# Tuning a nanobody against a DUF3060 protein

The target is a DUF3060 domain-containing protein from the Telluria group of bacteria, and the sequence used here may be just one domain of it. The site is a face of strands and adjoining loops, where small residues lie among glutamates, lysines and threonines.

Target sequence: MNSTSHKFAVAAAAMIMMTSAYARQDDAVGEVEMTDKVISISGSGHQRTVACDGRKLELAGTDNVITATGVCSAVEILGVKNTVSVEVKPKGKLEVTGADHTVTWKSEGKITQSVAGVGHKITRVK

Starting nanobody (VHH): QVQLVESGGGLVQAGGSLRLSCAASGSVSGLKMWGWYRQAPGKQRELVAAIIGPTLIVYADSVKGRFTLSRDNAKNTVYLQMNSLKPEDTAVYYCNVFGRGNYWGQGTQVTVSS

Computed backbone of the complex, before any changes:
Amino acid sequence: MNSTSHKFAVAAAAMIMMTSAYARQDDAVGEVEMTDKVISISGSGHQRTVACDGRKLELAGTDNVITATGVCSAVEILGVKNTVSVEVKPKGKLEVTGADHTVTWKSEGKITQSVAGVGHKITRVK
Amino acid sequence: QVQLVESGGGLVQAGGSLRLSCAASGSVSGLKMWGWYRQAPGKQRELVAAIIGPTLIVYADSVKGRFTLSRDNAKNTVYLQMNSLKPEDTAVYYCNVFGRGNYWGQGTQVTVSS
Repeated sequence: MNSTSHKFAVAAAAMIMMTSAYARQDDAVGEVEMTDKVISISGSGHQRTVACDGRKLELAGTDNVITATGVCSAVEILGVKNTVSVEVKPKGKLEVTGADHTVTWKSEGKITQSVAGVGHKITRVK
Repeated sequence: QVQLVESGGGLVQAGGSLRLSCAASGSVSGLKMWGWYRQAPGKQRELVAAIIGPTLIVYADSVKGRFTLSRDNAKNTVYLQMNSLKPEDTAVYYCNVFGRGNYWGQGTQVTVSS
């Protein structure tokens, strides 16, 4: 009697944990491609942490949440309602266009910033 | 340099359709984003729809399923097909090209009556 109750309780707990994690990952649509020079993310609903490590980060689409670790050589964000956290190398480029992006960025030096479109929130942090 | 000419705006009843055109004259080389924004009286300009790079199309949530953006490369023109129009779609619609530069059309009025 007790062994049957243990099996049931364990299965229920595992199913709850797996269901929660699985649901968030399945909502993303589009492609992610990584080369030794470029990280390219396109589509909608991605929630990802990527290591730039000297690469260019290219993001195109809607409702993506991207955290880039390490230093990016350049960053390009096109589309609508993307949320990005990134470090850009000194003399690197940050380009943002479209609508309603939220970009938090840092750099150890000056960068070139190009901003077009409407409704962006672009904040430099330490 | 790029000049943009919008056409196709006008007055239409709610539930009706309009097709906007934006013809570019001049080079669009280095093109990154091409599409439509709109601005209603007393409101901020907002993105409606745009083509990013060669094939990715994005839409504002308020127009998804009703508006369709397309491109004719031979005519150097983008089209915005607007179906099931609502009074809240009333605005001046602006074509925008972003790439080597940032260029705007003069705007075309769309008015949707109830």

Residues are numbered sequentially along each chain, not by an antibody scheme. All structures here are models, so read every effect on binding as a prediction.

At the start, the binder's CDR1 places K32 in salt bridges with target E76 and E95, and M33 against target T97 and G98. In CDR2, I52, L56 and V58 rest on target L78, A60 and G61/V80, respectively. F98 in CDR3 covers target E95, T97 and A116. The framework also takes part: Y37 hydrogen-bonds to the backbone of target G98, L47 lies on G98 and A99, R45 touches V118, and D61 pairs with K81.

Each step mutates the template, meaning the best design so far, and is compared with it. Mutations are always in the binder.

## 1. L56I and F98K

What happens when L56I rearranges a CDR2 leucine and F98K replaces a CDR3 ring with a charged chain? The pair comes out far behind in the prediction. No reliable binding pose emerges, so there are no new contacts to read. Lysine might seem a partner for target E95, but it gives up the flat surface that covered T97 and A116. Either mutation could be responsible, and neither is kept.

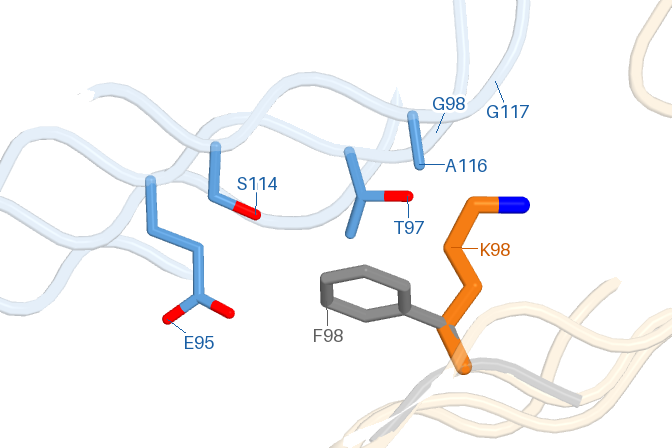
F98K, with the variant laid onto the earlier pose near target E95, T97 and A116; the old side chain is gray, the new one orange and target residues blue. Each close-up shows one of several predicted models, with close polar atoms joined by dashes; a bond that most other predictions lack is treated as absent in the text.

## 2. L56V

Can CDR2 use a shorter hydrophobic residue, as in L56V? This mutation is expected to hurt. Leucine rested against target A60, whereas valine only grazes G61. Alanine and glycine offer little to grip, so the binder probably has to supply the reach. L56 stays.

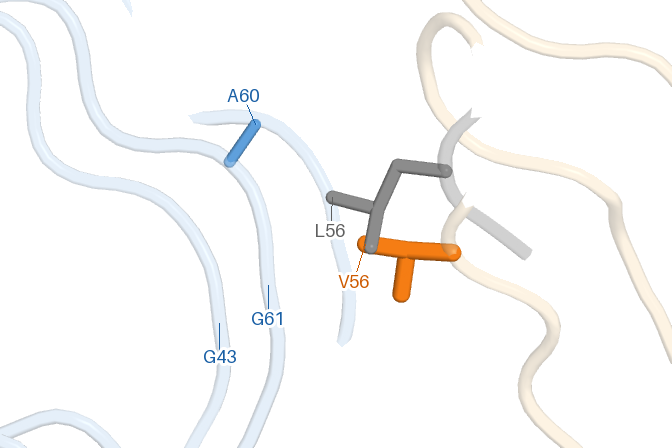
L56V beside target G43, A60 and G61.

## 3. G53N and N102H

How do G53N in CDR2 and N102H in CDR3 fare together? The calculation strongly disfavors them. Binder G53 had no lasting contact and N102 only brushed target A116, yet the variant cannot be placed with confidence. The old contacts do not explain so large a loss, and both mutations are dropped.

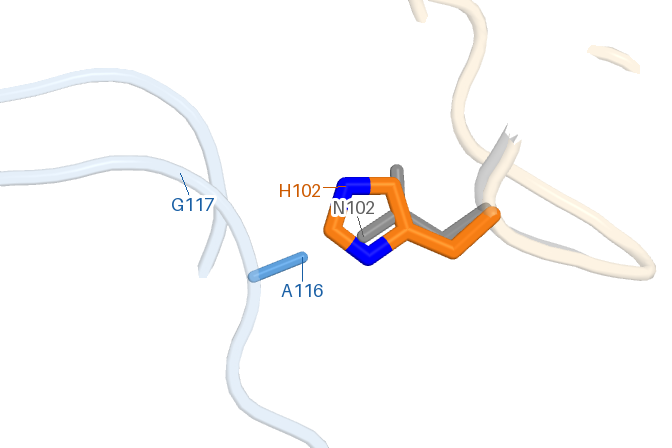
N102H near target A116 and G117, with the variant laid onto the earlier pose.

## 4. L31I

Does swapping isomers in CDR1 with L31I matter? The prediction is essentially unchanged. Neither side chain keeps contact with the target, which likely explains the indifference. The template retains L31.

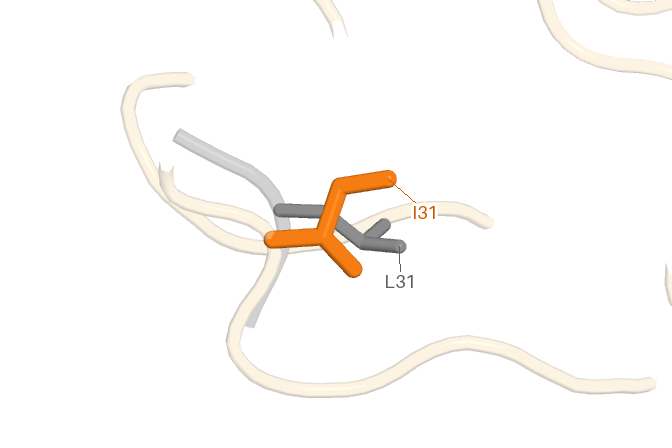
L31I, with no target residue close enough to be drawn.

## 5. I52R and L56I

What if CDR2 takes both I52R and L56I? The result is a large predicted loss, with no dependable pose. Binder I52 lay against target L78, a hydrophobic partner that seems ill suited to arginine's charged tip. However, L56I also alters the side chain that met A60, so the blame cannot be assigned. The template stands.

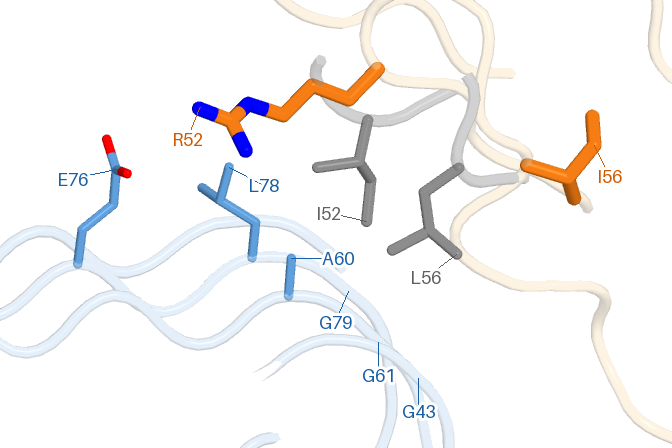
I52R and L56I near target A60, G61 and L78, with the variant laid onto the earlier pose.

## 6. M33K and N102T

Would a positive charge in CDR1, M33K, work alongside N102T in CDR3? This variant badly underperforms in silico, and the model cannot settle on a placement. Methionine covered target T97 and G98, where lysine's charge might be shielded from water without finding a partner. N102T changes the light touch on A116 as well and may share the cost. Neither is carried forward.

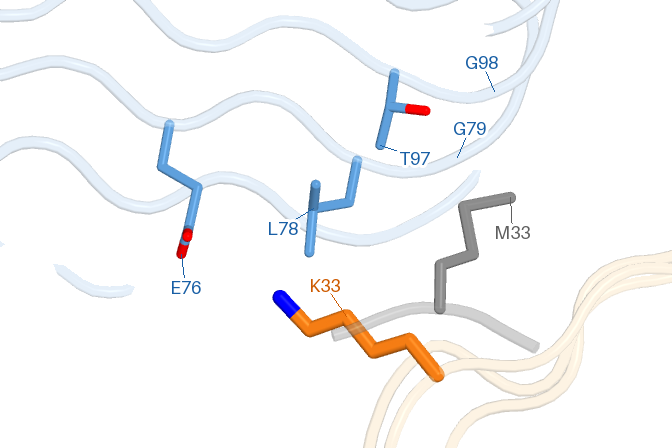
M33K near target L78, T97 and G98, with the variant laid onto the earlier pose.

## 7. L56T

How does a small polar residue do in CDR2, with L56T alone? It falls far behind in the prediction, leaving no trustworthy pose. Threonine is shaped like valine but carries a hydroxyl, so it plausibly lacks both the length and the nonpolar surface that leucine offered target A60. Leucine remains.

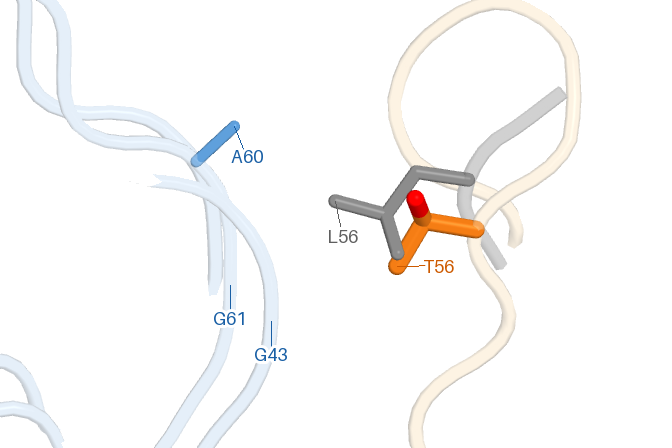
L56T beside target G43, A60 and G61.

## 8. L56T and N102G

And if L56T is combined with N102G in CDR3? The calculation disfavors this pair too, though less severely. A pose forms, but neither new residue holds on to the target. Binder I52 picks up target G79, while Y37 leaves G117 and F98 leaves E95. These contacts do not reveal why adding the glycine softens the loss. The template is unchanged.

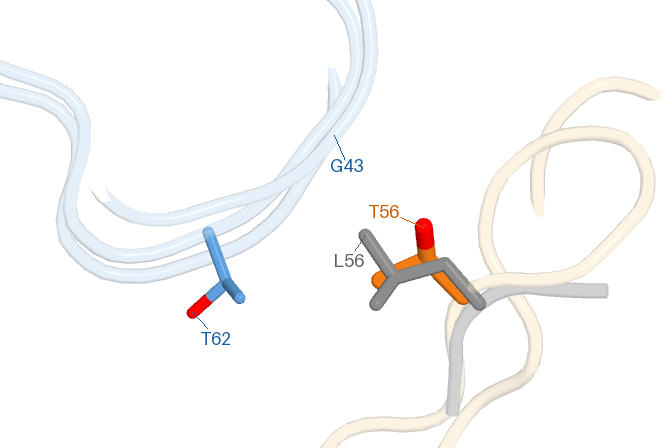
L56T near target G43 and T62, with the old binder laid onto the new pose.

## 9. G53L and F98W

What comes of adding bulk to both CDR2 and CDR3, with G53L and F98W? The pair comes out ahead in the prediction. Tryptophan keeps phenylalanine's contacts with target E95, T97 and A116 and extends to L78. Binder I52 also reaches A60, although K32 now sits near the like-charged target K56.

The broader ring is a plausible source of the gain, since L53 has no steady contact. Still, L53 could shape its loop, and the mutations are not tested apart. Both enter the template.

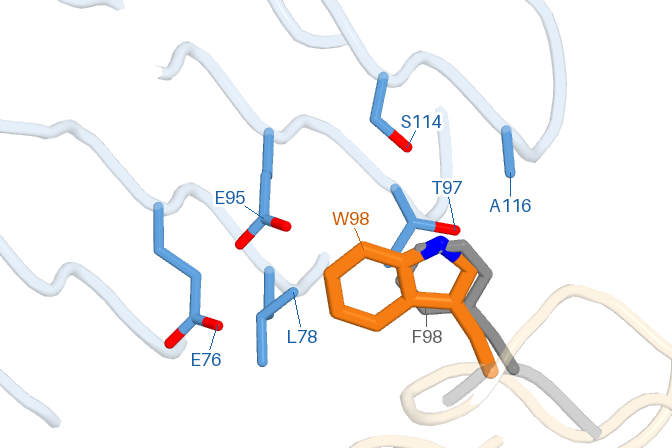
F98W among target L78, E95, T97 and A116.

## 10. W98Y

How does that CDR3 position respond to a smaller ring with a hydroxyl, W98Y? The calculation favors it. Tyrosine gives up packing on target L78 and E95, but still lies on T97 and A116 and makes hydrogen bonds to E95 and S114. Binder K32 moves away from target K56, while losing its packing on E76.

This patch mixes carbon surfaces with polar groups, and a ring tipped with a hydroxyl appears to serve both. Y98 joins the template.

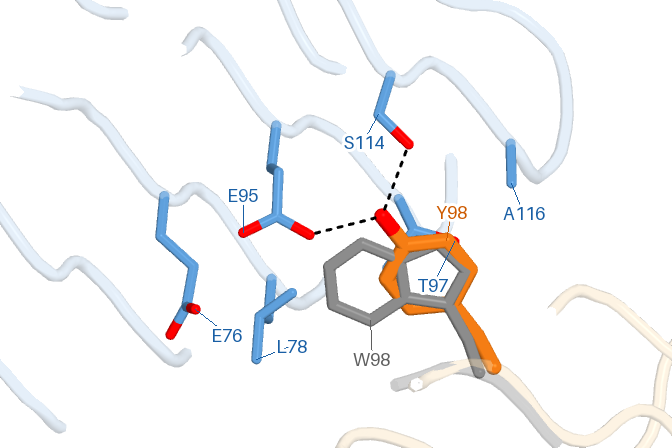
W98Y among target L78, E95, T97, S114 and A116.

## 11. L56Q

Could a longer polar side chain serve in CDR2, as in L56Q? It brings a predicted loss. Glutamine hydrogen-bonds to the backbone of target G43 and A60, replacing leucine's packing on A60. Such bonds compete with water, so they may be worth less than the nonpolar contact they displace. L56 is kept.

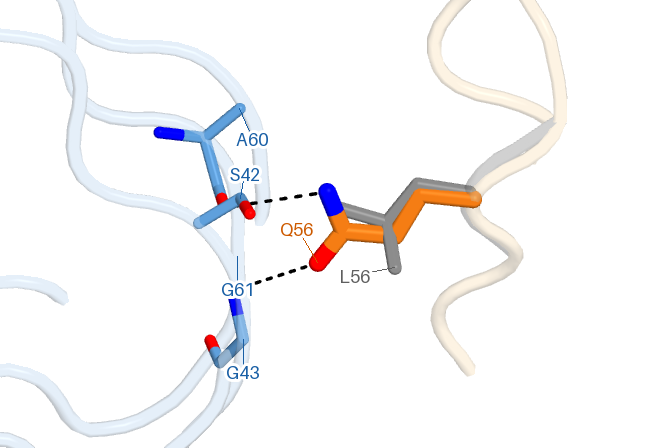
L56Q beside target G43, A60 and G61.

## 12. M33N and Y98L

What follows from M33N in CDR1 together with Y98L in CDR3? The combination is expected to hurt greatly, and no convincing pose is found. Asparagine is shorter and more polar than the methionine that covered target T97 and G98. Leucine has neither tyrosine's ring nor its means of bonding to E95 and S114. Both changes might weaken the hold around T97, and both are discarded.

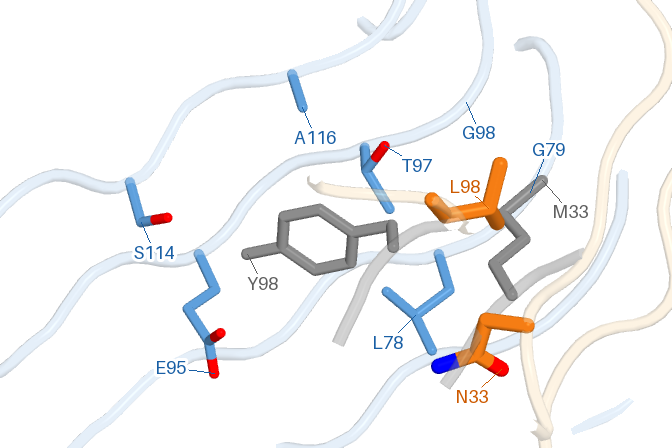
Y98L and M33N near target E95, T97, G98 and A116, with the variant laid onto the earlier pose.

## 13. I52M and L56Y

How does CDR2 handle the longer side chains of I52M and L56Y? The variant underperforms the template in silico. Methionine retains target A60 and L78 and adds G79, while tyrosine trades A60 for packing on G43 and G61 and a hydrogen bond to T62.

Elsewhere, binder V58 loses target G61, Y98 loses its bond to E95, and K32 regains E76 packing but approaches K56. Local gains may thus come at the price of a shifted fit across the face. Neither mutation is adopted.

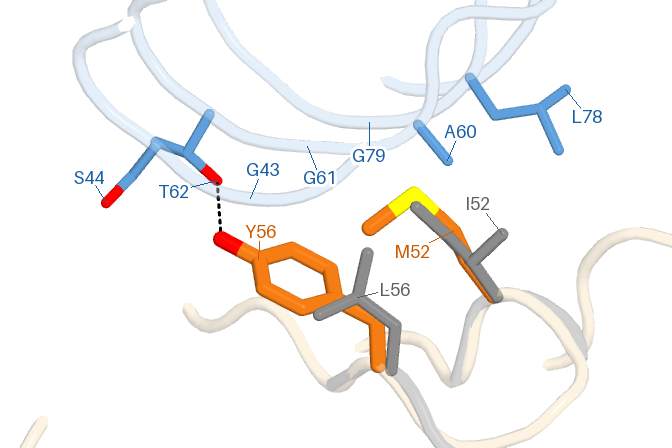
L56Y and I52M near target G43, A60, G61, T62 and L78.

## 14. Y98P

What does proline do in CDR3, with Y98P? It produces a large predicted loss. Proline still touches target T97, but the bonds to E95 and S114 and the packing on A116 disappear. Binder K32 regains packing on E76, evidently too little to compensate. Proline's short reach is a likely cause, and it may also distort the backbone. Y98 stays.

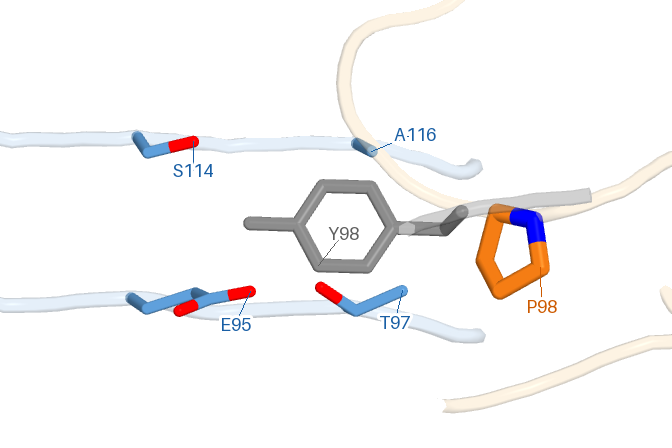
Y98P beside target E95, T97, S114 and A116.

## 15. Y98R

With a glutamate nearby on the target, how does Y98R fare? It is heavily disfavored by the calculation, with no reliable placement. Arginine could in principle pair with target E95, but its flexible chain probably cannot replace a ring lying over T97 and A116. This echoes the lysine of step 1, now without a second mutation to cloud the result. The template keeps tyrosine.

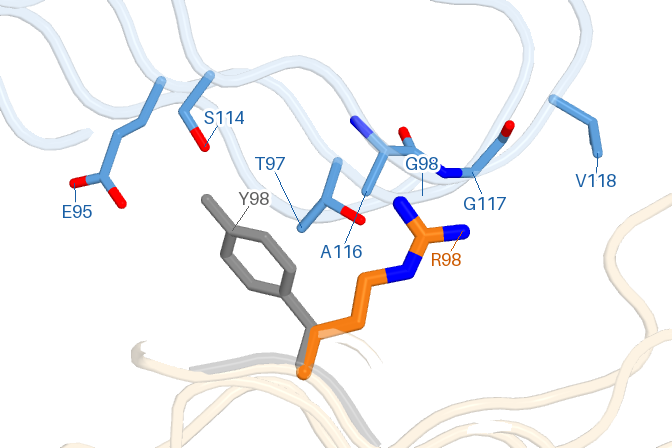
Y98R near target E95, T97 and A116, with the variant laid onto the earlier pose.

## 16. I52L and N102H

What is the effect of I52L in CDR2 paired with N102H in CDR3? Together they outperform the template in silico. Leucine keeps target A60 and L78 and spreads onto G61 and G79. Where asparagine only brushed A116, histidine packs on T97 and hydrogen-bonds to E95 and T97.

The surroundings adjust. Binder K32 exchanges its salt bridge with target E95 for one with E58, packs on E76 and nears K56. M33 and Y37 lose their packing and backbone bond, respectively, with target G98.

Both new residues make plausible contributions, so neither can claim the gain alone. N102H was also part of the loss in step 3, which suggests that G53N or the earlier template was the obstacle there. Both mutations are kept.

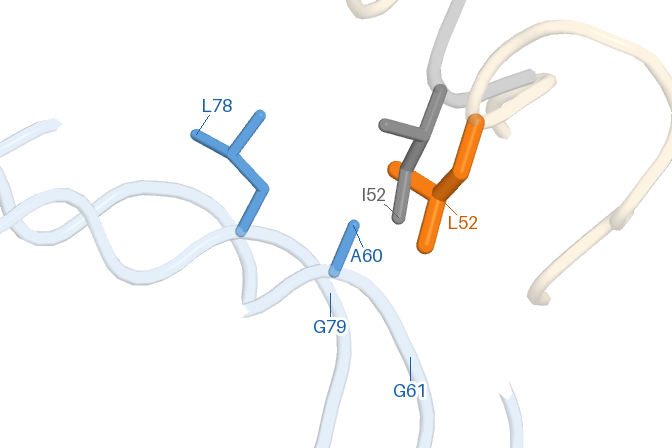
I52L against target A60, G61, L78 and G79.

## What this target asks of a binder

The best design overall is the one from step 16. It carries I52L, G53L, F98Y and N102H, and comes out far ahead of the start in the prediction, with a confidently modeled interface.

Final sequence: QVQLVESGGGLVQAGGSLRLSCAASGSVSGLKMWGWYRQAPGKQRELVAAILLPTLIVYADSVKGRFTLSRDNAKNTVYLQMNSLKPEDTAVYYCNVYGRGHYWGQGTQVTVSS

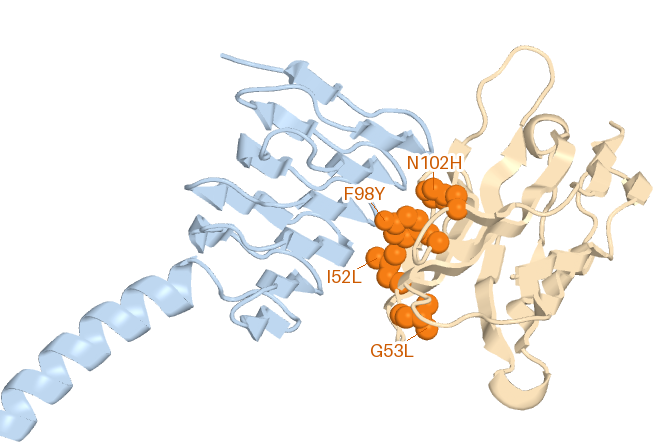
The final complex, with the target pale blue, the binder pale orange and side chains that differ from the start as orange spheres.

The predictions favor an aromatic residue at binder position 98, with tyrosine the best of those tried. In the final model it packs on target E76, L78 and E95, and its hydrogen bond has moved to E76. Histidine at 102 supplies bonds to E95 and T97, while binder K32 pairs with E58 and E76.

Over target L78 and its small neighbors, the predictions favor medium-sized hydrophobic side chains. Binder L52 spans A60, G61, L78 and G79, M33 covers L78 and T97, and L56 now rests on G43. Every variant replacing L56 or M33 does worse, although M33 is never changed alone. Around this center, binder V58 meets target V80, and the framework contributes L47 on G98 and A99, Y37 on G117, Q44 and E46 on V118, and D61 paired with K81.

The calculations argue against losing the ring at 98, against shortening position 56 or making it polar, and, less directly, against positive charge at 33 or 52. Extra hydrogen bonds do not guarantee a predicted gain on this face. They appear to pay best when the side chain making them also preserves the packing beneath.